A minibinder against S-adenosylmethionine decarboxylase

The surface this binder covered was a stretch of helices and loops on S-adenosylmethionine decarboxylase from Leptolyngbyaceae, where hydrophobic side chains lay among glutamates and arginines. Every structure and outcome here was a computer model's prediction, and none was measured in a lab.

The target sequence: MSGASVSPALTLPAAGTLWSRDACCKTPLRVTIHSHHLAAILPVTGAIATASSTELLRLLREAVQQAGLDAVGDLATTFEPQGVSVVLILKESHVALHVWPECNKVSVDIHVCDYHQNNLPKAENLAERLTLMLTGRRDRSGWSYLGLKG

The starting binder, a helical protein of 70 residues: QSLLSPEEEAYLAEKALAFIMAEGMAKGDPEKGRREAIRHAEEMARDFERDGNLIAANVLRSRADQLRRQ

The two are predicted to dock like this:
């Protein structure tokens, strides 16, 4: 004679998913953007400080490519009486150089987001390449890092 | 510690020397540019040797020697 036991009734999932995720949802309940910002003011040679926007873009494209980042557009402006700004638009966000010929310095901003992967190592690689190429030194002490999530 | 290979550092360091030479030529003083490039190459070589990149250090010292012979 087999003893019968009653299985517990089915329970519905808890209401712990306040933000609905239906069967066709393509967005996770929580989407976080991780962005990495590296910035520096670099002392450069006069050749870099007086370089044309075309030459600066060429140098920047090479460095970006070698760091494993993908450039997809650019913009450049030459200022009066002097100064050049160049920006590469990357699939991962952007990088900018702002040249100050009067003091032989370049302001560098690297902004990459974690898109499909952690891109911080690529941004750090680019920072090392720009530092060595533009200044002839390996000293990264002038770089600042800011990580953002939102 | 560098994210670049020793060979990549050597390449970029030589590119930096080329900018120094180009500045001297553009200013009509190629001898000053050459002297500055020699000085900078020796500084970089010492930095690379201290940090363990003997490939870049040797390339830069060889470049400084070549520049001195000119």
């Amino acid at each position: 004679m087999s003893g019968a036991s009653v299985s517990p009734a089915l329970t519905l999932p808890a209401a712990g998913t306040l933000w609905s995720r239906d069967a066709c949802c393509k967005t996770p309940l929580r989407v976080t953007i991780h962005s990495h910002h590296l910035a520096a003011i670099l002392p450069v040679t006069g050749a870099i400080a007086t370089a044309s926007s075309t030459e600066l873009l060429r140098l920047l494209r090479e460095a970006v490519q070698q760091a494993g980042l993908d450039a997809v557009g650019d913009l450049a402006t030459t200022f009066e009486p002097q100064g050049v700004s160049v920006v590469l638009i990357l699939k991962e966000s952007h990088v900018a150089l702002h040249v100050w010929p009067e003091c032989n310095k370049v302001s560098v901003d690297i902004h990459v987001c974690d898109y499909h992967q952690n891109n911080l190592p690529k941004a750090e690689n680019l920072a090392e390449r720009l530092t060595l190429m533009l200044t002839g030194r390996r000293d990264r002490s002038g770089w600042s890092y800011l990580g953002l999530k939102g | 510690q560098s994210l670049l290979s020793p060979e990549e550092e050597a390449y970029l360091a030589e590119k930096a020397l080329a900018f120094i030479m180009a500045e001297g030529m553009a200013k009509g003083d190629p001898e000053k540019g050459r002297r500055e490039a020699i000085r900078h190459a020796e500084e970089m070589a010492r930095d690379f040797e201290r940090d363990g990149n003997l490939i870049a250090a040797n390339v830069l010292r060889s470049r400084a020697d070549q520049l001195r012979r000119q």

Each design changed the parent sequence, meaning the best one so far, and was compared with it.

We begin with L4→K + F19→Y. L4, in the binder's opening loop, lay against target E128 and R129, while F19, in its first helix, rested on target I48 and L59. The pair was predicted to reduce affinity, and no reliable bound structure emerged. Both changes made a hydrophobic contact more polar, but their effects could not be separated.

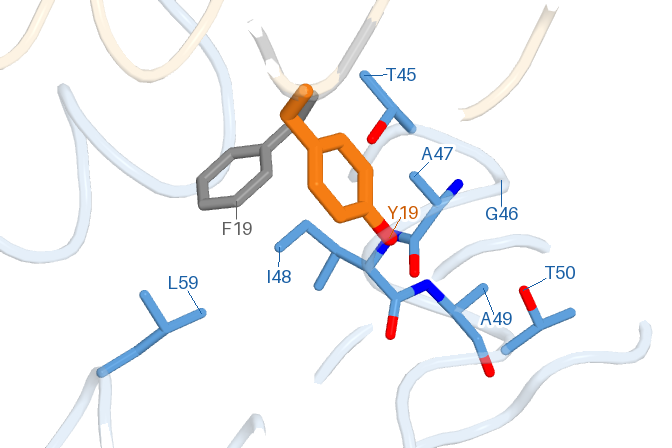
F19→Y overlaid on the parent's pose near target A47, I48 and L59, with the old side chain gray, the new one orange and the target blue. Dashes in these pictures mark polar contacts in a single prediction; the text counts only contacts that most of the models share.

Next came A16→T, in the first helix, where alanine only grazed target L132, M133 and G136. The prediction was that this was likely detrimental to binding. The binder could not be placed with confidence, perhaps because a branched, polar side chain suited neither the helix nor that hydrophobic spot.

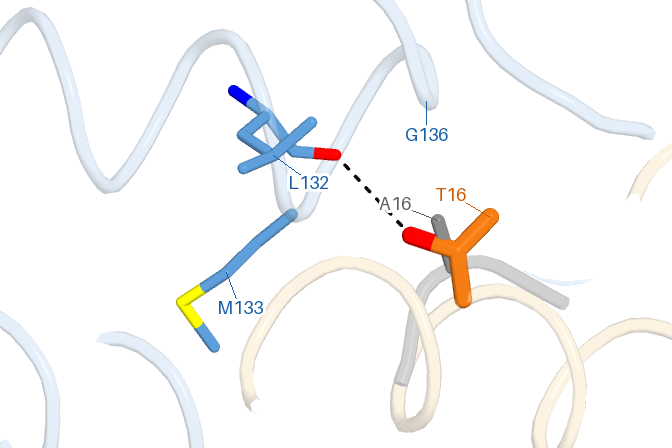
A16→T beside target L132, M133 and G136.

H40→Y changed a second-helix histidine that leaned on target G136 and hydrogen-bonded to its backbone. In the model, it appeared to compromise binding, and the docking became uncertain. The longer tyrosine may have been unable to make that bond in the space available.

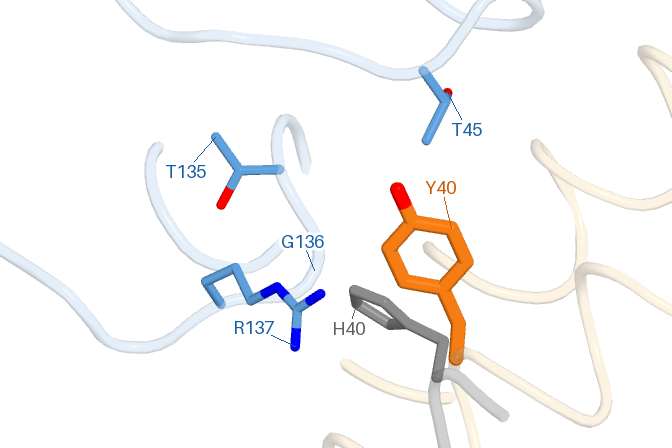
H40→Y near target T135, G136 and R137.

L3→F altered the opening loop, where leucine touched target E124, N125 and E128 and bonded to E128 through its backbone. The change seemed to hurt predicted binding. No dependable pose remained, and a rigid ring possibly fitted this polar surface less easily.

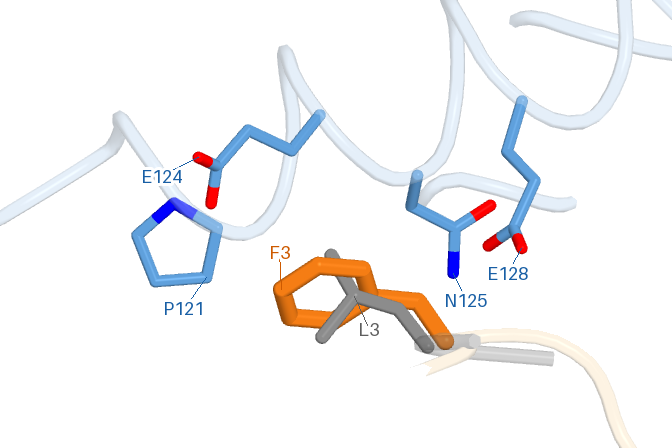
L3→F against target E124, N125 and E128.

A13→L + E23→A changed two places in the first helix. A13 just brushed target L132, while E23 lay on target G46 and A47 and hydrogen-bonded to the G46 backbone. According to the prediction, the pair made the binder worse at holding the target, with no clear placement. Crowding by leucine or loss of the glutamate's bond could have been responsible.

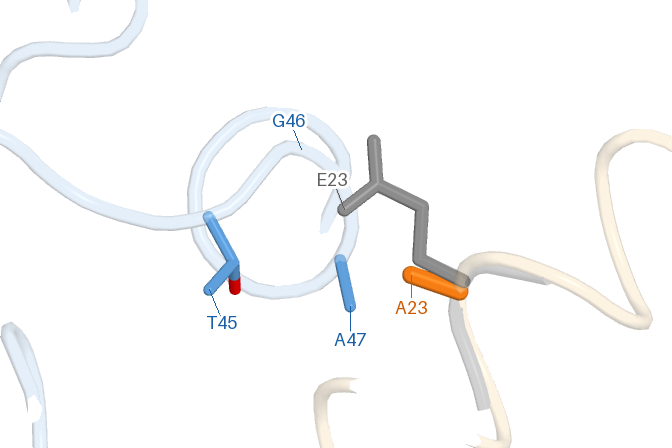
E23→A overlaid on the parent's pose beside target G46 and A47.

E23→R changed only that glutamate beside target G46 and A47. With it, the modelled complex seemed more loosely bound, and its arrangement was uncertain. Arginine may have been too long to bond neatly to the nearby backbone.

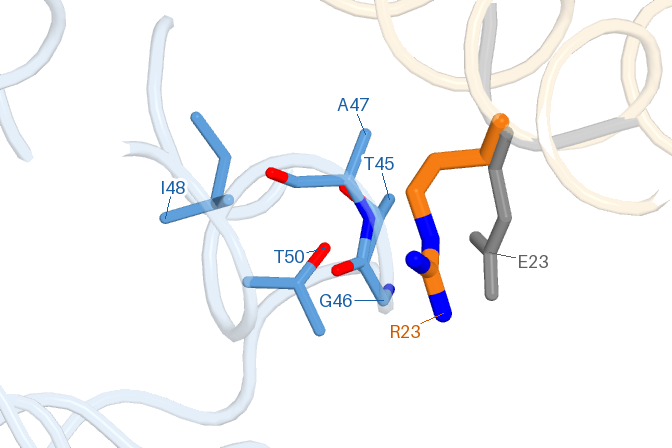
E23→R overlaid on the parent's pose near target G46, A47 and T50.

S2→W replaced an opening-loop serine that hydrogen-bonded to target E128. It was predicted to lower affinity, and the model found no convincing pose. Presumably the large ring was a poor substitute for a small hydroxyl next to that carboxylate.

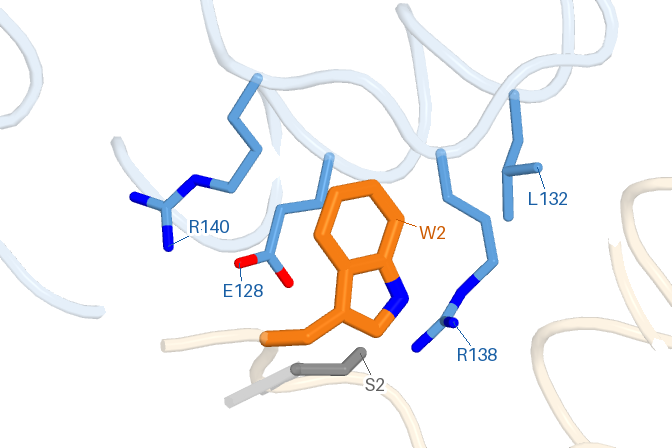
S2→W near target E128, R138 and R140.

Then came Y11→E + H40→Q. Y11, in the first helix, hydrogen-bonded to target E62, and H40 to the backbone of target G136. This combination was computed to be very beneficial for binding, and it became the parent sequence. E11 made no lasting contact, while Q40 kept both the bond and the packing at G136. Binder K15, A16 and F19 gained packing against target E62, M133 and A47, respectively, although binder E23 lost its bond to G46. The first helix may have settled more snugly, but neither change could be credited alone.

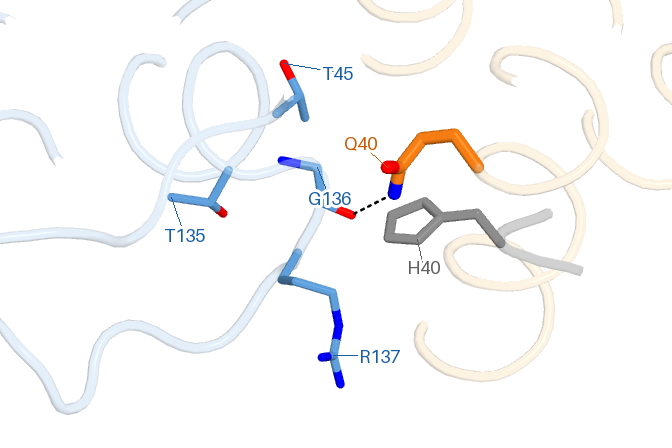
H40→Q beside target T135, G136 and R137.

K15→I replaced a first-helix lysine that lay along target E62 and formed a salt bridge with it. The change appeared to weaken predicted binding. Isoleucine touched target M133 instead, and contacts shifted along the helix. Hydrophobic packing apparently could not make up for the lost charge pair.

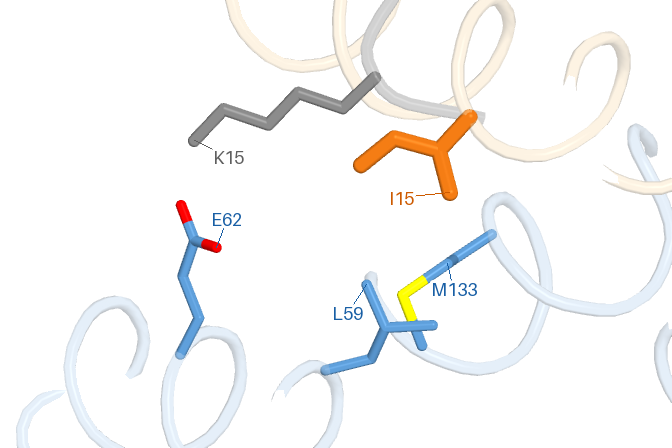
K15→I among target L59, E62 and M133.

R50→M changed a second-helix arginine that sat near the like charge of target R137. In the prediction, it seemed to hurt binding badly. Methionine found no stable partner, and binder Q40, M44 and D47 lost packing against target G136, L132 and R138, respectively. Relieving a repulsion should have helped, so the local contacts did not explain this; perhaps the arginine supported the binder's own helix.

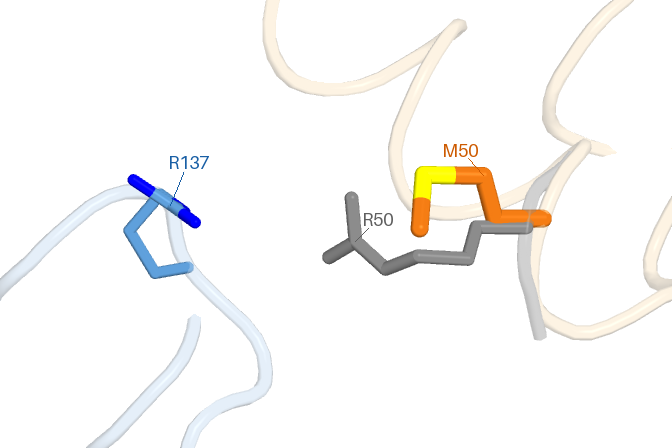
R50→M near target R137.

F19→T replaced the ring that now spread across target A47, I48, A51, E55 and L59. According to the prediction, it made the binder far worse at holding the target, and no trustworthy pose survived. A small, polar threonine probably could not cover this broad, mostly hydrophobic patch.

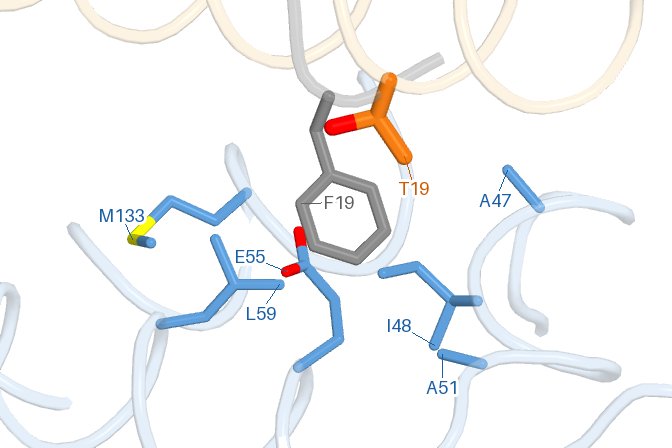
F19→T facing target A47, I48, A51, E55 and L59.

K15→R returned to the lysine paired with target E62. With this change, the predicted complex seemed much more loosely bound. Arginine kept the salt bridge but not the packing on E62, and binder E23 and Q40 lost hydrogen bonds to target T50 and G136. Together with the isoleucine result, this suggested that both lysine's charge and its slender shape mattered.

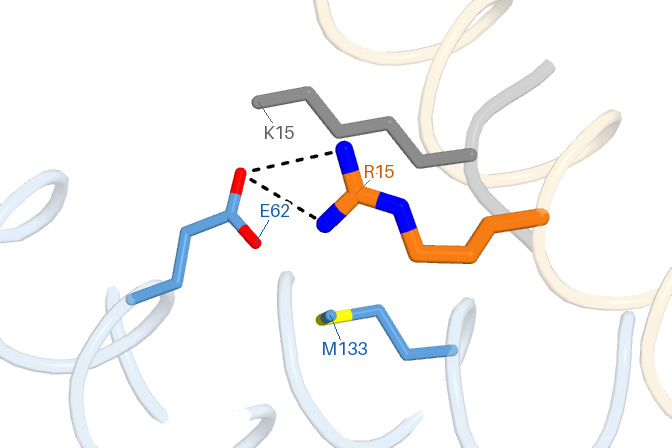
K15→R beside target E62 and M133.

V59→T lay in the binder's third helix, where valine had no persistent contact with the target. It was predicted to enhance affinity and was carried into the parent sequence. Threonine, similar in shape but more polar, made no steady contact either, so the interface offered no explanation.

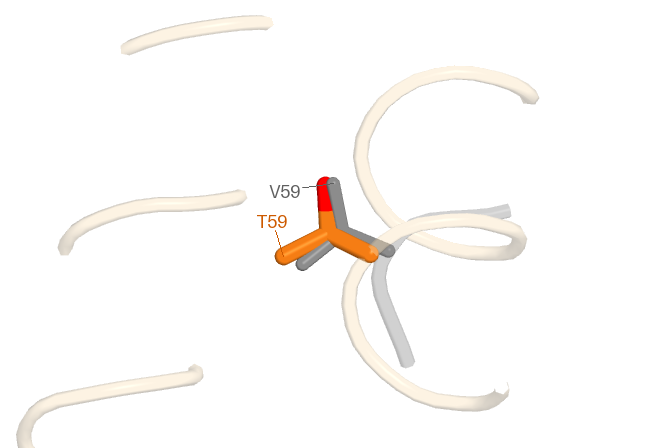
V59→T, with no target residue close enough to show.

L4→K was then tested alone, at the leucine resting on target E128 and R129. By the model's estimate, it was very detrimental to binding, and the binder had no reliable placement. Leucine probably covered the nonpolar stems of those side chains, a job that a charged residue would do poorly.

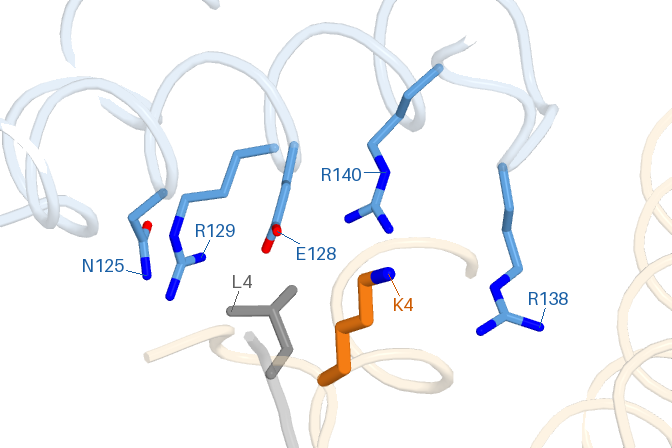
L4→K near target N125, E128 and R129.

L4→E put the opposite charge in place of that leucine against target E128 and R129. It appeared to compromise predicted binding severely. Glutamate held no steady contact, binder S2 lost its bond to target E128, and binder L3 shifted from target E124 to R129. Since both charges fared badly, hydrophobic packing seemed to be what secured this loop.

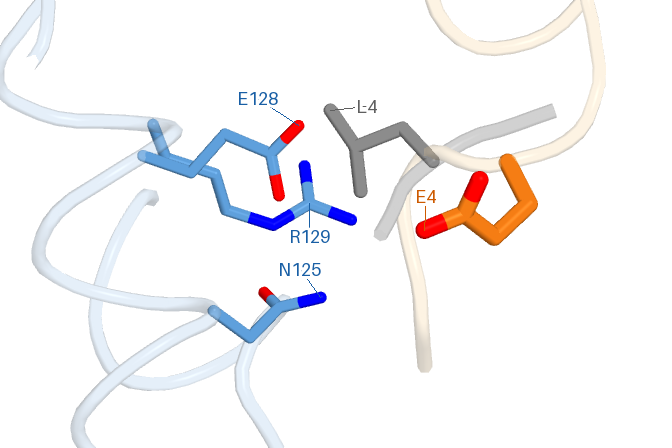
L4→E near target N125, E128 and R129.

E23→N changed the first-helix glutamate, which by now touched target A47, hydrogen-bonded to target T50 and sat near the like charge of target E55. The change seemed to help predicted binding and was kept. Asparagine stayed against A47 and hydrogen-bonded to both its backbone and E55. A short, neutral amide plausibly turned a repulsion into an attraction, while fitting where arginine had not.

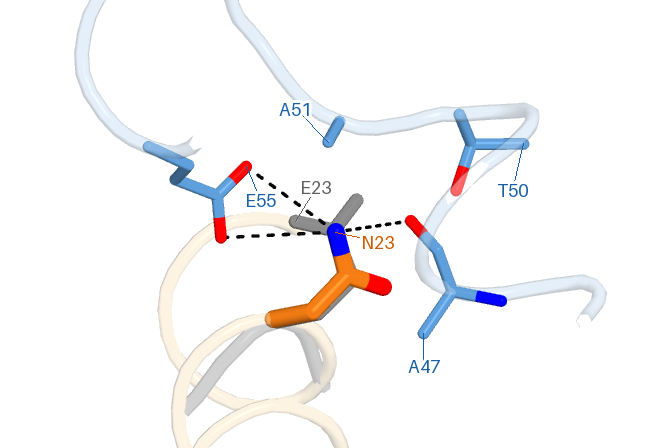
E23→N among target A47, T50, A51 and E55.

That design was the best overall. It carried Y11→E + E23→N + H40→Q + V59→T, had a confidently modelled interface, and was predicted to bind far better than the starting binder.

Its sequence: QSLLSPEEEAELAEKALAFIMANGMAKGDPEKGRREAIRQAEEMARDFERDGNLIAANTLRSRADQLRRQ

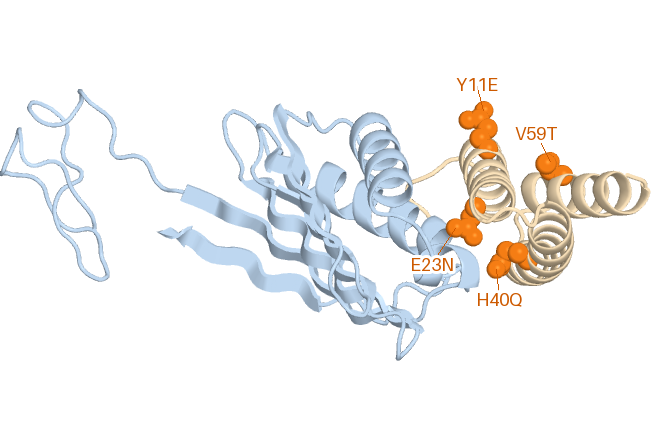
The final complex, with the target pale blue, the binder pale orange and the side chains changed from the start as orange spheres.

So what did this target want from a binder? The predictions favored hydrophobic contacts with closely fitted polar residues around them. Binder F19 supplied a large nonpolar ring for the patch around target I48 and L59, and binder L12 and a small A16 lay against target M133. In the opening loop, the model preferred a small hydrogen-bonding S2 and leucines at positions 3 and 4, all beside target E128.

Among the polar positions, the predictions favored lysine at binder position 15 for target E62 and a short amide at 23 for target A47 and E55. Glutamine at 40 held the backbone of target G136, though it was only tested together with E11. Binder E9, D47 and D51 met target R137 and R138 with salt bridges, but were never varied. Binder R50 and T59 were preferred for reasons the contacts left open.

What the predictions argued against was extra bulk at binder positions 2, 3, 16 and 40, either charge at 4, a small polar residue at 19, and arginine at 15 or 23.